Designing a minibinder against a bacterial DUF4242 domain-containing protein

Target sequence: MPKYIIERDVPGVGSLSLREQKAGALKSLRAVKELGIQWQQSYICGNKTFCVYIADNKDIVRKHAERSGFPATKITEVKTMHDPTTAEMPINESTPDPPID

Starting binder: GAESRREGALAAGEFIMAAVLVEAAERGLSKEEAAEIFARRVRRRAPDPEVRRELEDRFRRMSREEFERESRELAAQ

Backbone model:
Amino acid sequence: MPKYIIERDVPGVGSLSLREQKAGALKSLRAVKELGIQWQQSYICGNKTFCVYIADNKDIVRKHAERSGFPATKITEVKTMHDPTTAEMPINESTPDPPID
Amino acid sequence: GAESRREGALAAGEFIMAAVLVEAAERGLSKEEAAEIFARRVRRRAPDPEVRRELEDRFRRMSREEFERESRELAAQ
Repeated sequence: MPKYIIERDVPGVGSLSLREQKAGALKSLRAVKELGIQWQQSYICGNKTFCVYIADNKDIVRKHAERSGFPATKITEVKTMHDPTTAEMPINESTPDPPID
Repeated sequence: GAESRREGALAAGEFIMAAVLVEAAERGLSKEEAAEIFARRVRRRAPDPEVRRELEDRFRRMSREEFERESRELAAQ
């Protein structure tokens, strides 16, 4: 199943109390359970959130946003993930090209 | 622009609303008591009067049954 990053502009989200953050997470959990979405993690910045979900398609992610009350600003499909071990990947002529889609 | 900023400010208000709903279940607050708490917290945190009115309207539009259900479900882990 594809992975998506959802970007939202949420003024002051990095300054919410822990109780407010927990309550928002409870709303998200209810919505992912209803839609069969896998919530991976969310990154809460000063005025933005970046949420990572695994879902069948973008339309399901849009439904999650609608039901959770957190409108999706931008939904971007993740094609691959890099970390320091990516620099160690052996390359030869038989290494397949990464998927385009 | 102005539409994107309004949407973001409303989303921030939804975090506050969720916290008030959980607090209502924990403290046994009536819908009216929770609405007053929510309005005070929104007034401190949302400077745009249109955003404040919309958030308060969203809270008011919940029926008593919806309020009780939302509060219980959010508080129930």

All structures and effects described here are computed predictions, plausible but unverified by measurement.

1. Binder A18 rests against target A23, and L74 against target L26 and K27, while I16 and Q77 graze target E20 and L26, respectively. Can I order I16Y, A18L, L74G and Q77S together without losing binding? Result: No, predicted binding drops, and the starting design remains the current lead. The candidate has no reliable placement on the target. Glycine may cost hydrophobic contact, and leucine may crowd target A23.

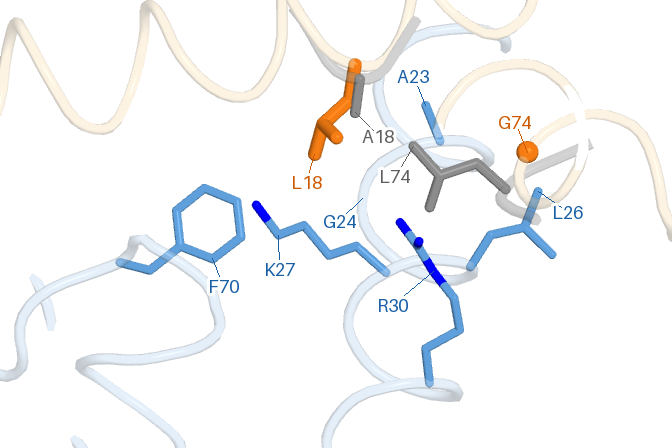
A18L and L74G near target A23, L26 and K27, with old side chains gray, new ones orange and target residues blue. Here and below, any dashes link polar atoms that lie close in one sampled model; the discussion ignores those that don't recur across predictions.

2. Binder A11 contacts target V10, and L74 target L26 and K27; R45 and E70 form salt bridges with target E20 and R30, respectively. Do A11G, R45E, E70D and L74A strengthen, weaken or preserve binding? Result: They weaken it greatly, as modelled. No dependable complex emerges, perhaps because E45 repels target E20 and the shorter side chains lose reach.

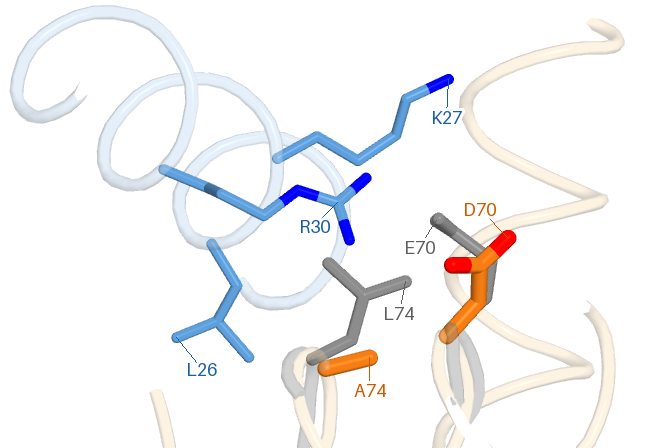
L74A and E70D, overlaid on the earlier pose, beside target L26, K27 and R30.

3. Binder G8 skims target D9, V10 and P11, A11 meets target V10, A18 meets target A23, and E26 pairs with target R19. Is the G8K, A11F, A18V, E26W candidate the better binder? Result: No, it is predicted far worse, with no settled position. Added bulk may hold the first helix away, and tryptophan cannot keep the salt bridge.

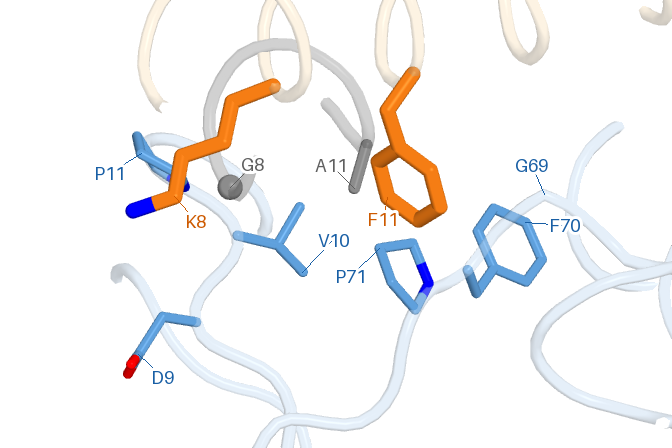
A11F and G8K near target D9, V10, P11 and F70.

4. Binder R45 pairs with target E20, which I16 brushes; G8 skims target D9 to P11, and L74 leans on target L26 and K27. Are G8N, I16M, R45D and L74H safe to order? Result: No, expected binding falls sharply. Docking is uncertain, plausibly because an acid again faces target E20 and the leucine is gone.

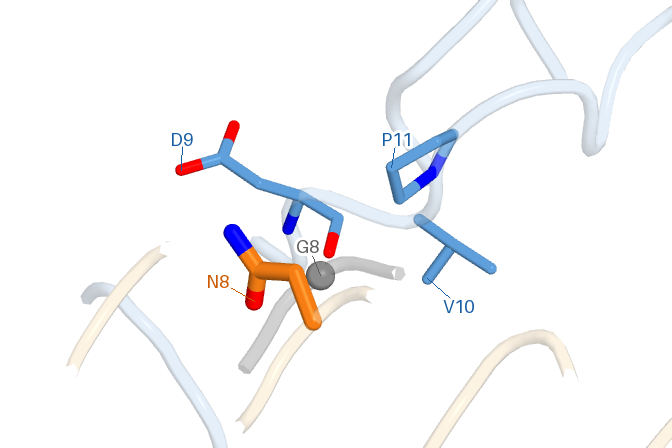
G8N beside target D9, V10 and P11.

5. Binder S4 grazes target D9, E14 pairs with target K27 and touches target F70, R45 pairs with target E20, and R61 has no steady contact. What is the best estimate for S4R, E14N, R45K and R61A? Result: Predicted binding strengthens, and this becomes the current lead. R4 reaches target T73, N14 hydrogen-bonds to the backbone of target G69, K45 keeps the salt bridge, and F15 gains target V10. The amide's ability to donate a hydrogen bond may help, though no change is tested alone.

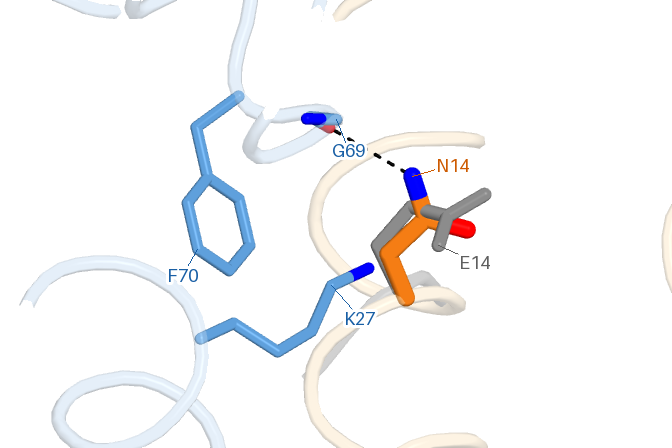
E14N with target K27, G69 and F70.

6. Binder E7 only brushes target P71, and A9 target P11. Do E7I and A9Q make a better binder? Result: No, the candidate is predicted worse and is set aside. I7 sits against target P71, while Q9 stays marginal. These contacts do not explain the loss.

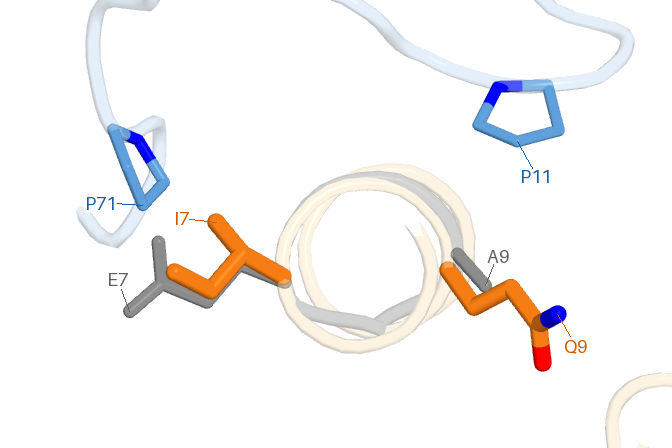
E7I and A9Q near target P71 and P11.

7. Binder A9 lies at the edge of target P11, and K31 makes no lasting contact. Can I order A9L with K31H without sacrificing binding? Result: Yes, binding is expected to improve, and both changes join the current lead. L9 settles against target P11, although F15 loses target V10. Leucine plausibly helps by covering the nonpolar proline ring, but K31H may contribute.

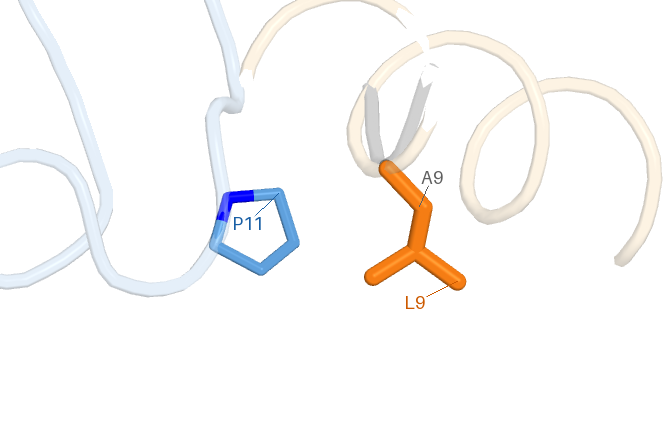
A9L beside target P11.

8. Binder R5 grazes target P11, A19 contacts target E20, and E26 and E73 pair with target R19 and R30, respectively. Would R5F, A19D, E26Y and E73P strengthen, weaken or preserve binding? Result: Computed binding weakens severely, with no trustworthy pose. Likely causes include an acid facing target E20, the removal of salt bridges, and proline disrupting the fourth helix.

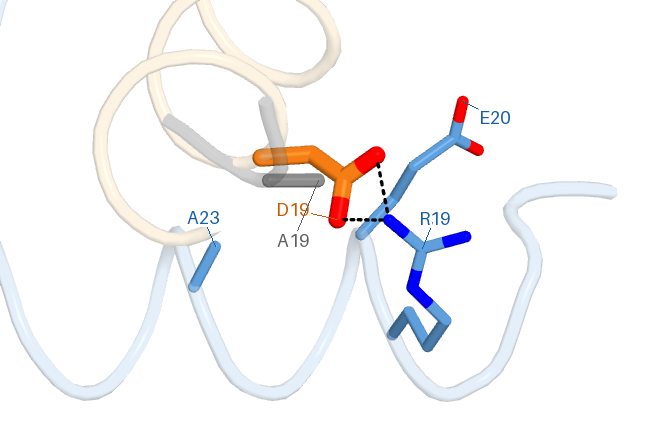
A19D near target R19, E20 and A23.

9. Binder A35, A46, P47 and E50, in the middle helices and their connecting loop, make no steady target contact. Is the A35V, A46I, P47S, E50S candidate the better binder? Result: Yes, it is predicted better and becomes the current lead. The new residues also stay off the target, so their contacts offer no explanation. They may act through the binder's own fold.

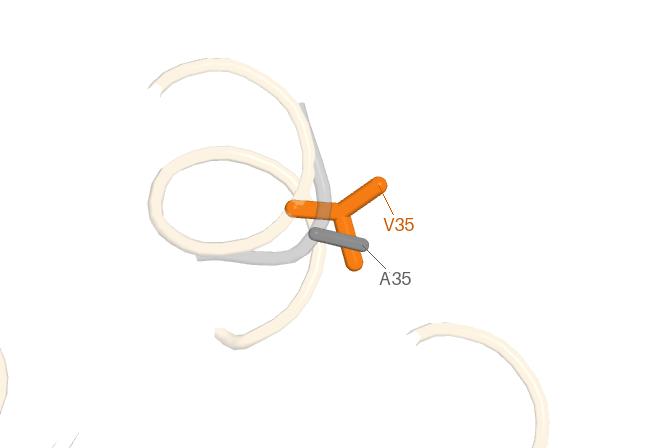
A35V, with no target residue close enough to show.

10. Binder E7 contacts target P71, G8 skims target D9 to P11, N14 bonds to target G69, and K45 pairs with target E20. Can I safely order E7D, G8A, N14L and K45R? Result: No, predicted binding drops steeply. A8 meets target D9 and P11, L14 meets target G69 and F70, and R45 keeps the salt bridge. However, the N14 hydrogen bond disappears, D7 scarcely reaches target P71, R4 loses target T73, and Q77 loses contacts with target L26 and R30. The new packing may shift the binder.

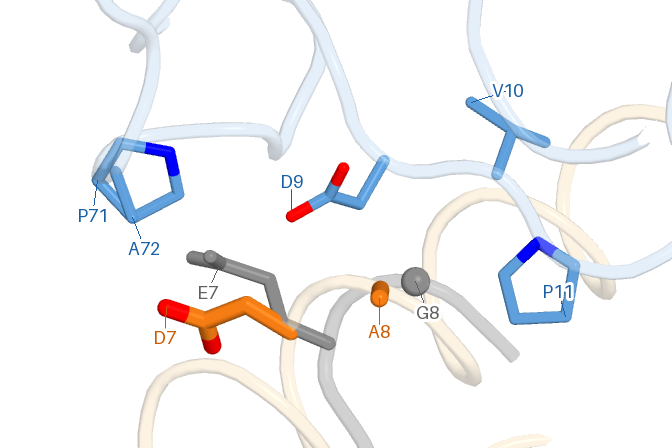
G8A and E7D near target D9, P11 and P71.

11. Binder R4, E7 and A19 touch target T73, P71 and E20, respectively, while A12 brushes target V10 and P11. How would R4D, E7Y, A12S and A19L affect binding? Result: They weaken it greatly, by this prediction. No convincing complex forms. Leucine may be too large beside target E20, and D4 may repel target D9.

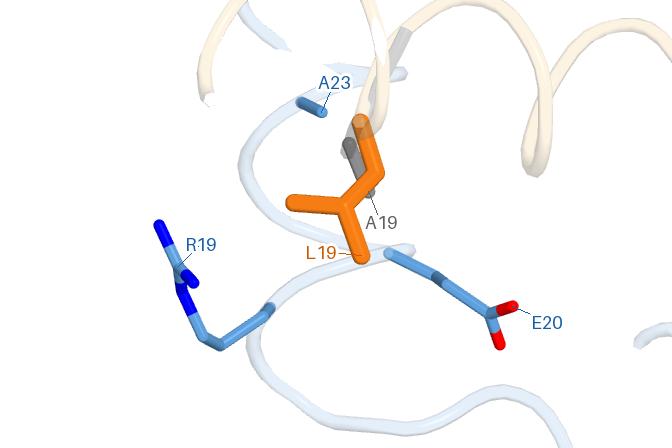
A19L beside target R19, E20 and A23.

12. Binder E7 rests on target P71, V22 grazes target A23 and L26, and R44 and D57 lack steady contacts. Do E7I, V22I, R44E and D57R give a better binder? Result: No, it is predicted comparable, so the current lead stays. I7 keeps target P71 and I22 meets target A23. These positions seem tolerant, though opposing effects could cancel.

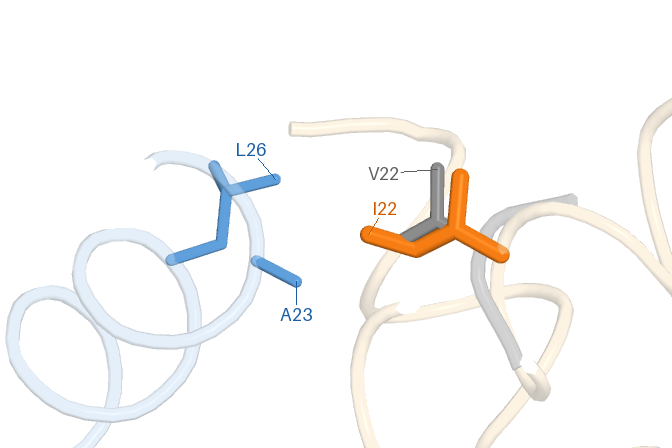
V22I near target A23 and L26.

13. Binder F15 nestles among target V13, L16, G24 and F70. A18 contacts target A23 and K27, A19 contacts target E20, and E70 pairs with target R30. Can I order F15L, A18L, A19T and E70K without worry? Result: No, a large loss of binding is predicted, and the pose is unresolved. Removing the ring while enlarging both alanines probably spoils the fit, and K70 may repel target R30.

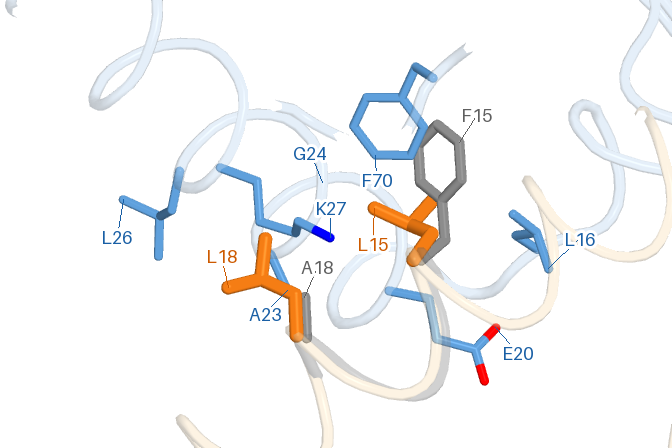
F15L and A18L, overlaid on the earlier pose, near target L16, A23, G24 and F70.

14. Binder A11 touches target V10, N14 bonds to target G69, L74 touches target L26 and K27, and Q77 hydrogen-bonds to the backbone at target L26 and R30. Do A11V, N14Q, L74Y and Q77F strengthen, weaken or preserve binding? Result: Modelled binding weakens sharply. V11 and Q14 contact target F70, Y74 keeps leucine's partners, and F77 lies against target L26, L29 and R30. This packing apparently cannot replace the hydrogen bonds lost at binder positions 14 and 77.

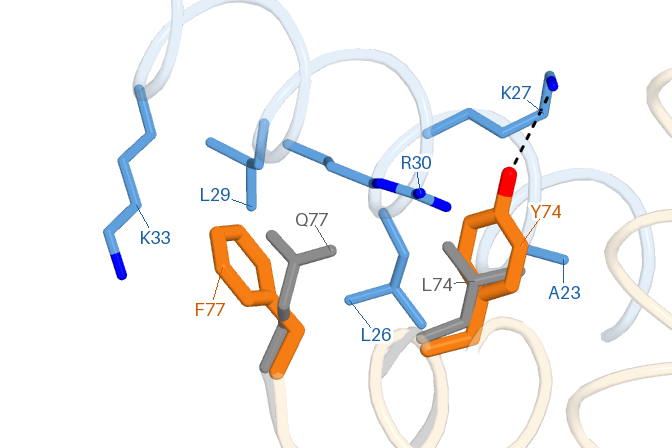
Q77F and L74Y with target L26, K27, L29 and R30.

15. Binder E7 meets target P71, F15 sits among target V13, L16, G24 and F70, A18 meets target A23 and K27, and E70 pairs with target R30. Is the E7D, F15Y, A18E, E70V candidate better? Result: No, it is predicted far worse. Y15 keeps the ring's contacts, and E18 gains salt bridges to target K27 and R30. Yet D7 and V70 disengage, E73 loses target R30, and L74 loses target L26 and K27. E18 may be displacing the binder's fourth helix.

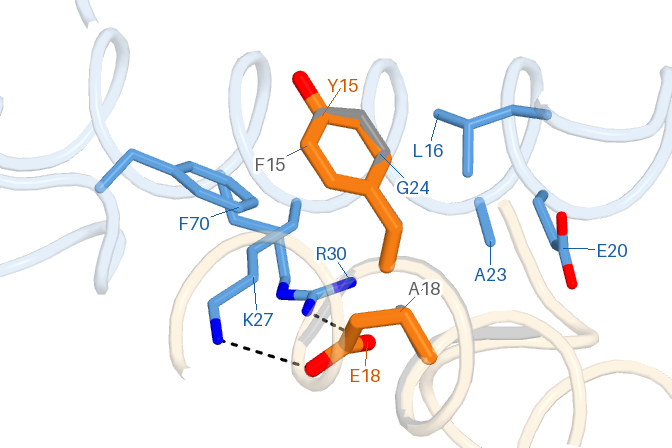
F15Y and A18E near target L16, K27, R30 and F70.

16. Binder A18 lies against target A23 and K27, and A19 against target E20. Can I order A18G with A19E and keep binding? Result: No, expected binding falls heavily, with no credible placement. Glycine removes a contacting methyl group and may loosen the helix, while glutamate probably crowds and repels target E20.

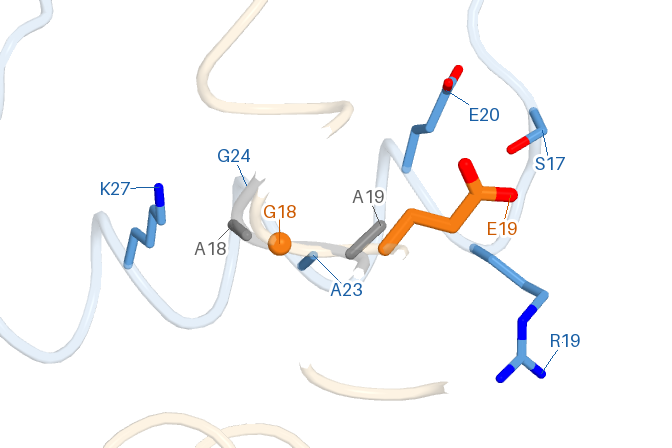
A19E and A18G beside target E20, A23 and K27.

17. Binder A12 brushes target V10 and P11, F15 contacts target V13, L16, G24 and F70, V22 grazes target A23 and L26, and E73 pairs with target R30. What is the best estimate for A12I, F15V, V22F and E73Y? Result: Predicted binding weakens greatly. I12 gains target V13 as V15 loses it, F22 meets target K22, and Y73 touches target R30 without a salt bridge. L74 also loses target K27, and Q77 its bond to target L26. Valine may underfill the ring's site while the fourth helix loosens its hold.

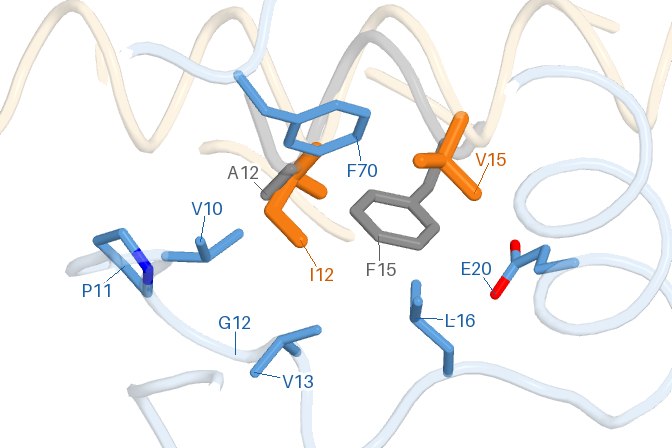
F15V and A12I near target V10, V13, L16 and F70.

The best design is candidate 9, predicted to bind far better than the start. It carries S4R, A9L, E14N, K31H, A35V, R45K, A46I, P47S, E50S and R61A.

Final binder: GAERRREGLLAAGNFIMAAVLVEAAERGLSHEEAVEIFARRVRRKISDPSVRRELEDRFRAMSREEFERESRELAAQ

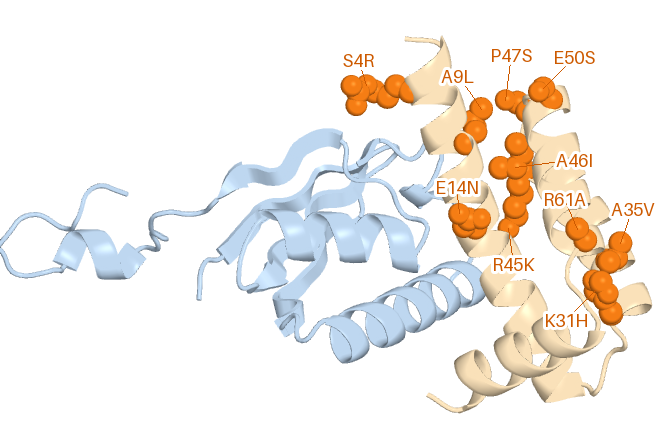
The final complex, with the target pale blue, the binder pale orange and side chains that differ from the start as orange spheres.

Because changes always come in groups, each position's preference is an inference. On the binder's first helix, the predictions favor phenylalanine at 15 among target V13, L16, G24 and F70, with glycine at 8 and alanines at 11, 18 and 19 allowing a close approach. They also favor asparagine at 14 for the backbone of target G69, leucine at 9 for target P11, and arginine at 4 for target T73.

Around this core, they favor complementary charges: binder E26 for target R19, a positive residue at 45 for target E20, and E70 and E73 for target R30. Binder L74 covers target L26 and K27, and Q77 bonds to the nearby target backbone. The modelled results argue against acids facing target E20, bulk at the close-fitting alanines, a smaller side chain at binder position 15, and extra packing gained at the cost of hydrogen bonds or salt bridges.